Nanobody substitutions against a DUF309 domain-containing protein

A tryptophan stands out among the histidines and charged side chains of a mostly helical site on the target, a DUF309 domain-containing protein from an Acidobacteriota bacterium. All structures and outcomes here are computed, and none is confirmed by experiment.

Target sequence: MVLEDRSHDPKVLMAQGMDGLPENYLKGIELFNAGRFYECHEVLEEIWLRAEGTEREFLHALIQAAAALYHDQRGNLKGAEGVFIRAKRNFDSLPRIVMRLDIPGFVCLLEDYLAGTRRSGSIVNPPLIQLTDKNHD

Starting nanobody: QVQLQESGGGLVQAGGSLRLSCAASGTTIRRNETGWYRQAPGKEREFVATIYSDRNPFYADSVKGRFTISRDNAKNTVYLQMNSLKPEDTAVYYCAVVIDPFTDRLYWGQGTQVTVSS

Numbering runs sequentially along each chain. Substitutions are always in the binder and are compared with the baseline, the best design so far.

Are R to S at position 30, Y to V at 52 and D to S at 54 deleterious to binding?

Prediction: Yes. Position 30 loses its salt bridge to target E52, V52 cannot make the tyrosine's hydrogen bonds to target W48 and H60, and position 54 leaves target G53. Any of these losses could contribute.

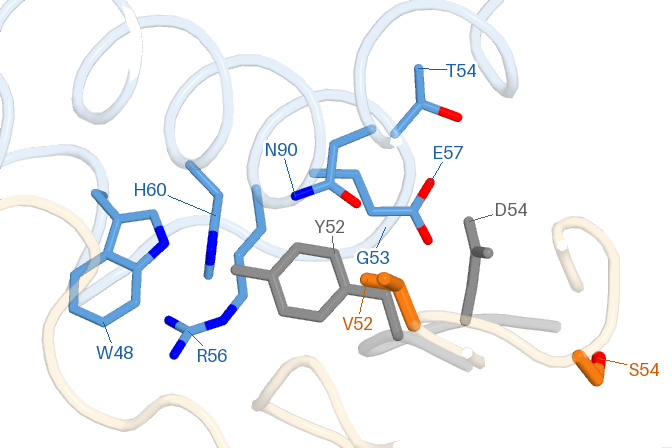
Y to V at 52 and D to S at 54 near target W48, E57 and H60, with old side chains gray, new ones orange and target residues blue. Dashes in these pictures mark polar contacts in a single prediction; the text counts only contacts that most of the models share.

Do R to Q at position 31, D to Y at 104 and L to F at 106 improve binding?

Prediction: No, it is far worse. In the baseline, binder R31 and D104 form salt bridges with target E52 and R86, respectively. Removing those charges may matter, but the variant cannot be placed reliably.

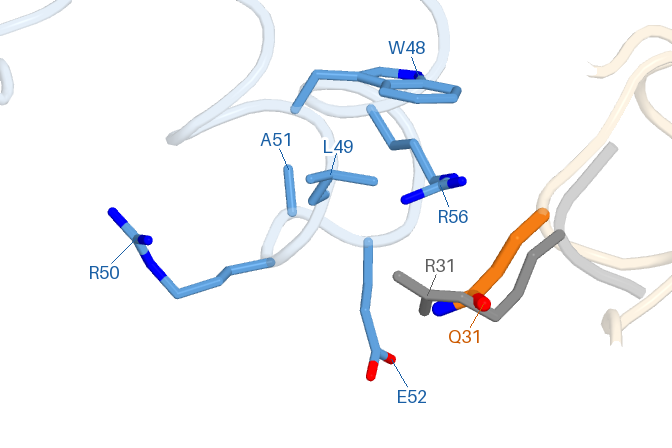
R to Q at 31 near target L49, E52 and R56.

What is expected from N to R at position 32, D to N at 54 and L to F at 106?

Prediction: Binding is likely impaired. Neither R32 nor N54 holds the target steadily, while F106 keeps the leucine's contact with target R86. Binder D104 loses its hydrogen bond to target Q64, and new polar contacts elsewhere apparently fail to compensate.

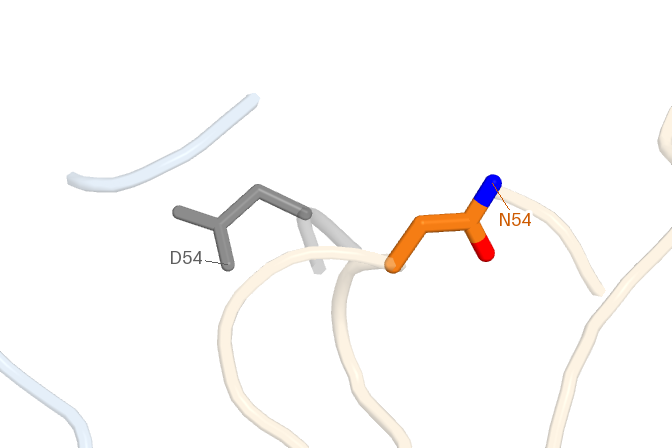
D to N at 54, with the old binder laid onto the new pose and no target residue close enough to draw.

Suppose the binder takes R to D at position 31, E to Q at 33 and D to Q at 104. What happens?

Prediction: Binding probably weakens greatly. No dependable complex emerges. Position 31 would put a negative charge near target E52, and position 104 would lose its attraction to target R86, so charge mismatch is a plausible cause.

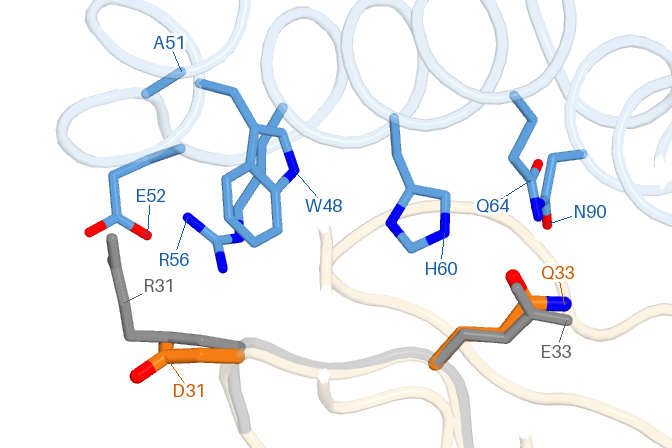
R to D at 31 and E to Q at 33, laid onto the earlier pose near target E52, R56 and N90.

Do N to Y at position 32 and D to T at 54 harm binding?

Prediction: No, they help. N32 only grazes target R56, whereas Y32 rests its ring against target W48. T54 makes no lasting contact but removes a negative charge near target E57, which gains a hydrogen bond to the backbone of binder S53. Either substitution could be responsible, and both enter the baseline.

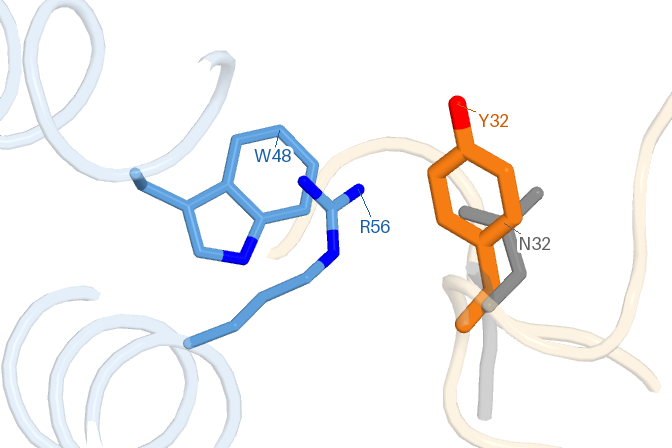
N to Y at 32 near target W48 and R56.

Does E to P at position 33 improve binding?

Prediction: No, it falls sharply. E33 hydrogen-bonds to target H60 and N90, which a proline side chain cannot do. The variant has no reliable placement, suggesting that this baseline depends on those bonds.

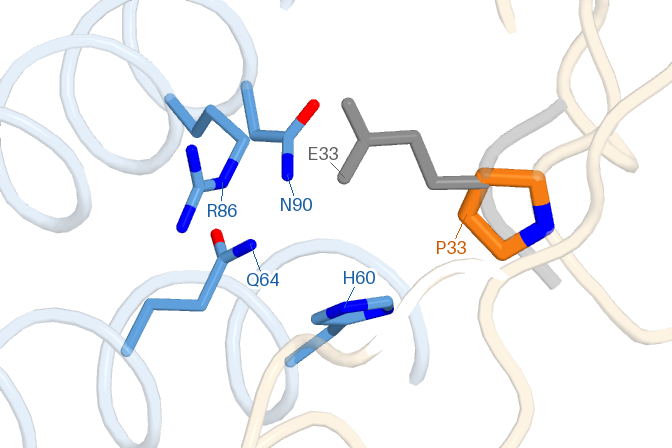
E to P at 33 near target H60, Q64 and N90.

How should R to K at position 30 and Y to R at 52 compare with the baseline?

Prediction: Binding is likely weaker. K30 keeps the charge but loses the salt bridge to target E52. R52 trades hydrogen bonds with target W48 and H60 for others with target S93 and the R89 backbone. Neither effect is isolated.

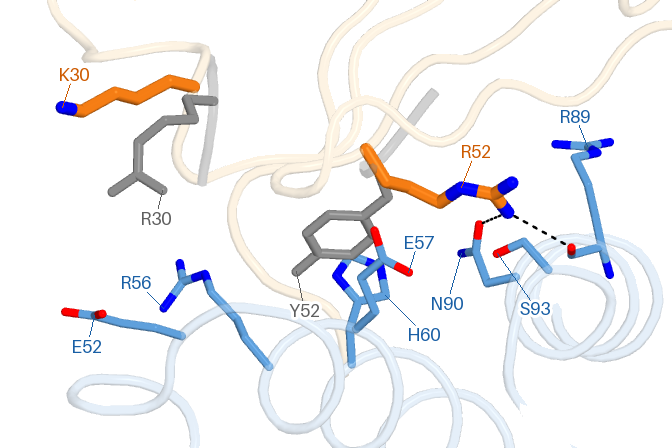
Y to R at 52 and R to K at 30 near target E52, H60 and S93.

What would follow E to P at position 33, Y to V at 52 and F to D at 58?

Prediction: Binding would probably be far weaker, with no trustworthy arrangement of the complex. Binder E33 and Y52 both hydrogen-bond to target H60, and neither replacement side chain can. The proline alone already causes a large drop on this baseline.

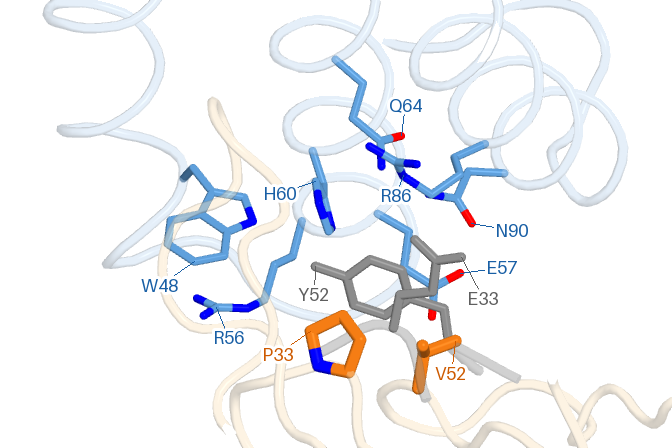
Y to V at 52 and E to P at 33 near target W48, H60 and N90.

Are Y to V at position 52, V to E at 98 and I to L at 99 deleterious?

Prediction: No, they are advantageous. Where V98 merely rests against target H60, E98 hydrogen-bonds to target H60 and Q64 and forms a salt bridge with target R86. This polar fit plausibly outweighs the tyrosine's lost bonds, and L99 makes no steady contact, but individual credit is uncertain. All three are carried forward.

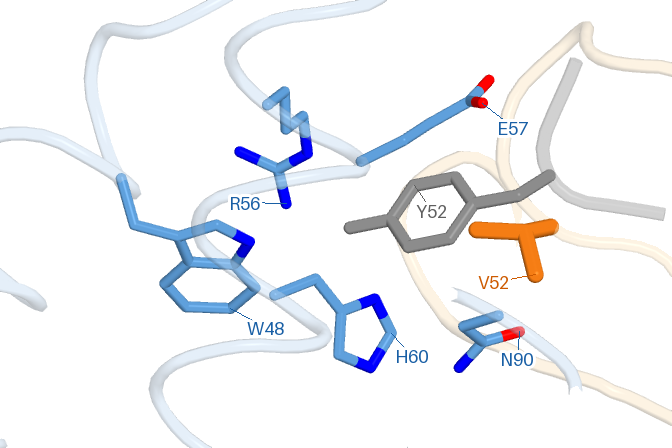
Y to V at 52 near target W48, H60 and N90.

Do E to Y at position 33 and R to V at 105 strengthen binding?

Prediction: No, it is much worse, and the binder's placement is uncertain. E33 now hydrogen-bonds to target Q64 and N90, while R105 only brushes target R86. A bulky ring at 33 may crowd this polar patch.

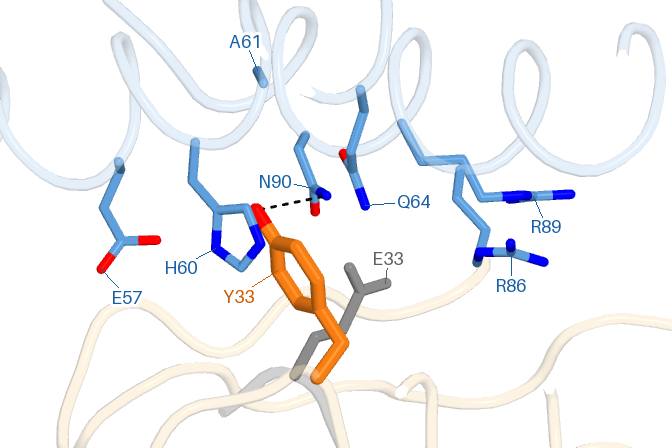
E to Y at 33 near target H60, Q64 and N90.

What outcome is expected from V to I at position 52 and S to F at 53?

Prediction: Binding is likely impaired. Glancing contacts become firmer, with I52 against target H60 and F53 against target R56 and E57. These contacts do not explain the decline.

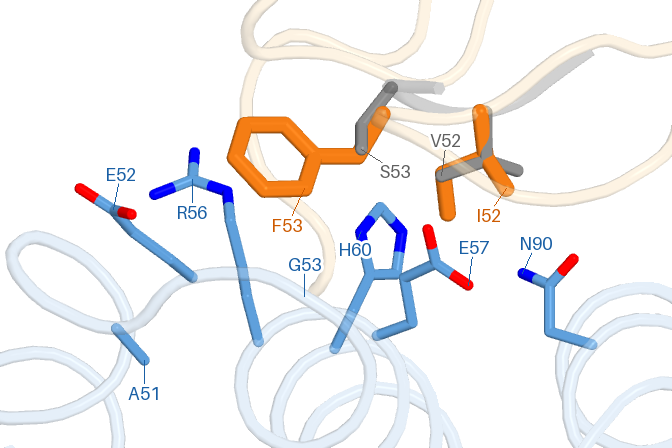
S to F at 53 and V to I at 52 near target R56, E57 and H60.

Suppose F to D at position 58 is introduced. What happens to binding?

Prediction: Probably little changes. D58 keeps the contact with target R89 and loses the one with target D92, so the ring appears dispensable. The baseline retains F58.

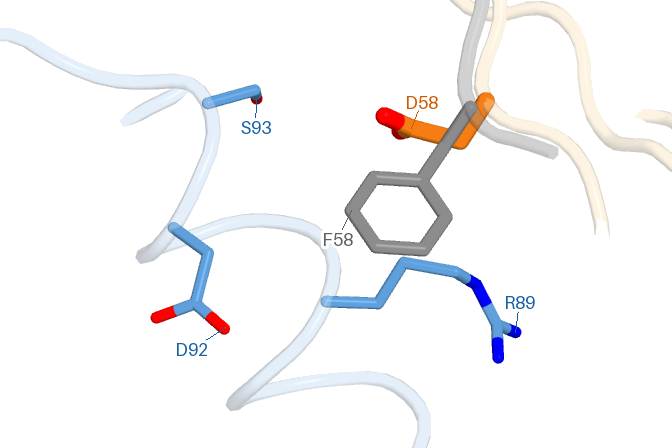
F to D at 58 near target R89, D92 and S93.

Are E to D at position 33, P to F at 101 and F to Y at 102 harmful to binding?

Prediction: Yes. D33 preserves the hydrogen bonds and F101 reaches more of the target, but Y102 loses the phenylalanine's contacts with target F37, I63, A66, A67 and Y70. Binder R31 also loses its hold on target L49 and R56. The added bulk or hydroxyl may unseat CDR3 from this largely hydrophobic patch.

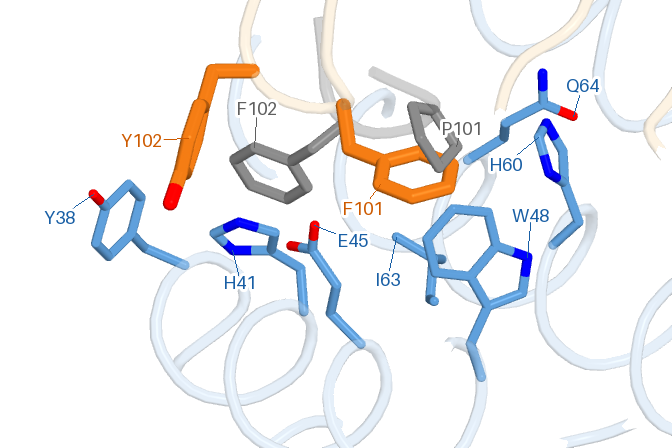
F to Y at 102 and P to F at 101 near target Y38, H41, W48 and I63.

Do R to I at position 31 and R to Q at 55 make binding better?

Prediction: No, it worsens. R31 hydrogen-bonds to target L49 and R56, whereas I31 just skims target W48. Position 55 leaves target E57. New polar contacts from binder R30 and Y32 to target E45 seem insufficient to compensate.

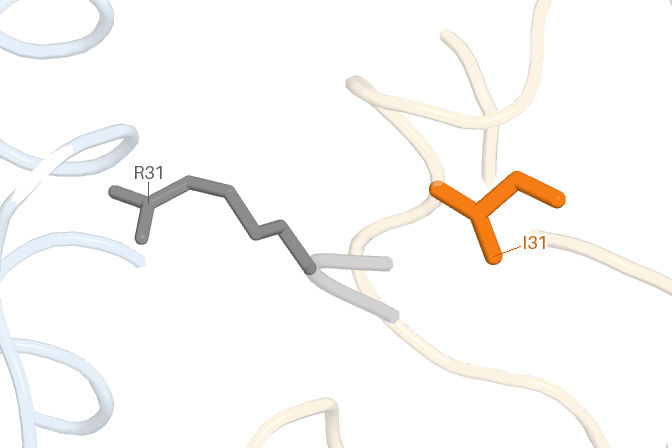
R to I at 31, with the old binder laid onto the new pose and no target residue near enough to show.

How should F to N at position 58, P to S at 101 and D to G at 104 fare?

Prediction: Binding likely falls below the baseline. P101 fits against target W48, H60 and I63, while S101 makes only faint contacts. G104 gives up target H71, N76 and G79 for a backbone hydrogen bond to target R86, and N58 leaves target D92. Since position 58 tolerates aspartate, the CDR3 substitutions are the likelier cause.

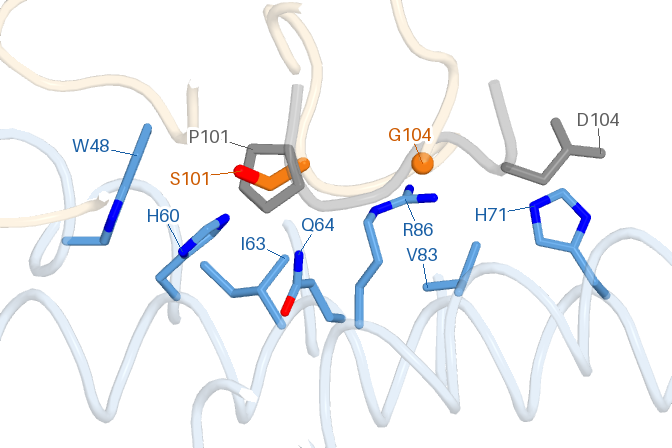
P to S at 101 and D to G at 104 near target W48, I63, H71 and R86.

Suppose E to P at position 33 is made on the current baseline. What happens?

Prediction: Binding likely improves. P33 gives up hydrogen bonds to target Q64 and N90 and nestles against target H60 and N90. Binder E98 picks up a hydrogen bond to N90, while its salt bridge with target R86 becomes a packing contact. E98, absent from the earlier proline trials, plausibly takes over the polar role of E33 and reverses the outcome. P33 joins the baseline.

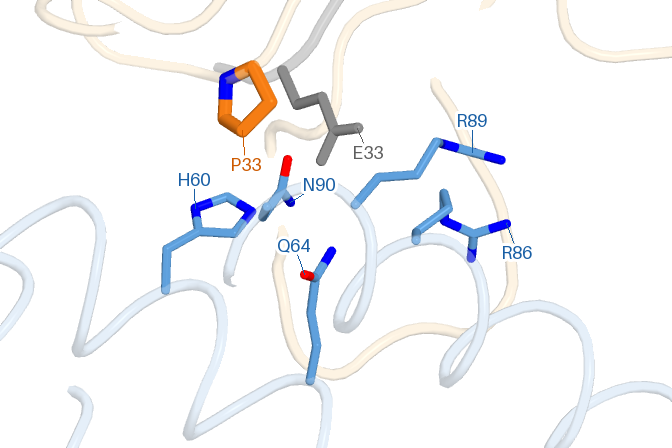
E to P at 33 near target H60, R86 and N90.

Are V to R at position 52 and T to Y at 54 deleterious?

Prediction: No, they are about neutral. R52 keeps the contact with target E57 and adds hydrogen bonds to the target backbone at N90 and D92. Y54, unlike threonine, engages target E52, G53 and E57. Why these additions bring no gain is unclear, and the baseline stands.

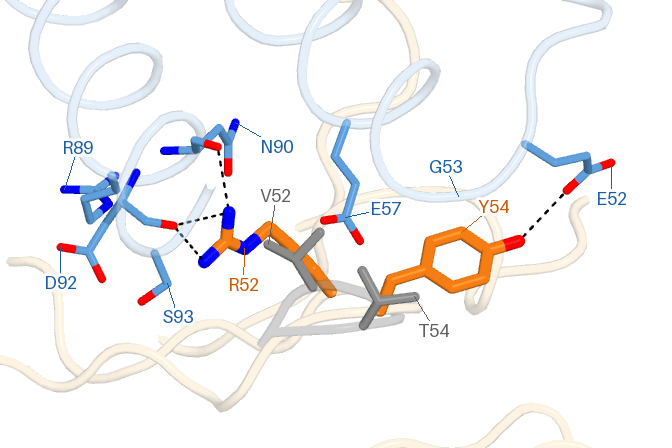
V to R at 52 and T to Y at 54 near target E52, E57, N90 and D92.

The best design combines N to Y at position 32, E to P at 33, Y to V at 52, D to T at 54, V to E at 98 and I to L at 99. Its predicted binding is far better than the starting nanobody's, and its interface is modelled with confidence.

Final sequence: QVQLQESGGGLVQAGGSLRLSCAASGTTIRRYPTGWYRQAPGKEREFVATIVSTRNPFYADSVKGRFTISRDNAKNTVYLQMNSLKPEDTAVYYCAVELDPFTDRLYWGQGTQVTVSS

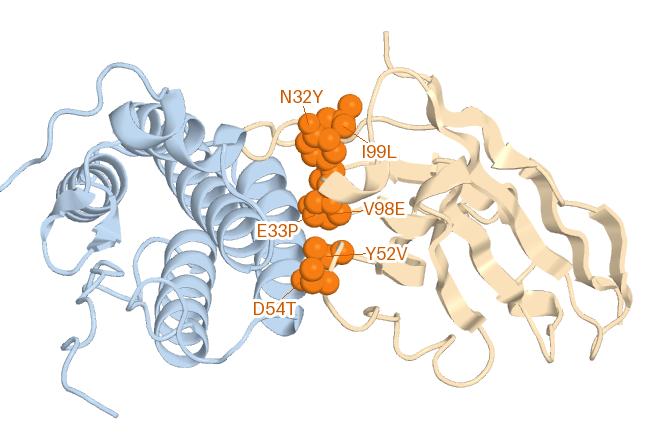
The final complex, with the target pale blue, the binder pale orange and side chains that differ from the start as orange spheres.

The predictions favor an acidic side chain facing target H60, Q64 and N90, best supplied by binder E98 with a compact proline at 33. They also favor ring-shaped side chains along the helices: Y32 against target W48, P101 against target W48 and I63, and F102 among target Y38, I63, A67 and Y70. Binder R31, near target E52 and R56, and D104, near target H71 and N76, appear worth keeping, although the evidence for these and the ring positions comes from combined substitutions.

Positions 52, 54 and 58 appear more tolerant, and extra contacts there need not help. The predictions disfavor proline at 33 without a replacement polar partner, along with variants that put a bulky ring at 33, remove R31 or disturb P101 and F102.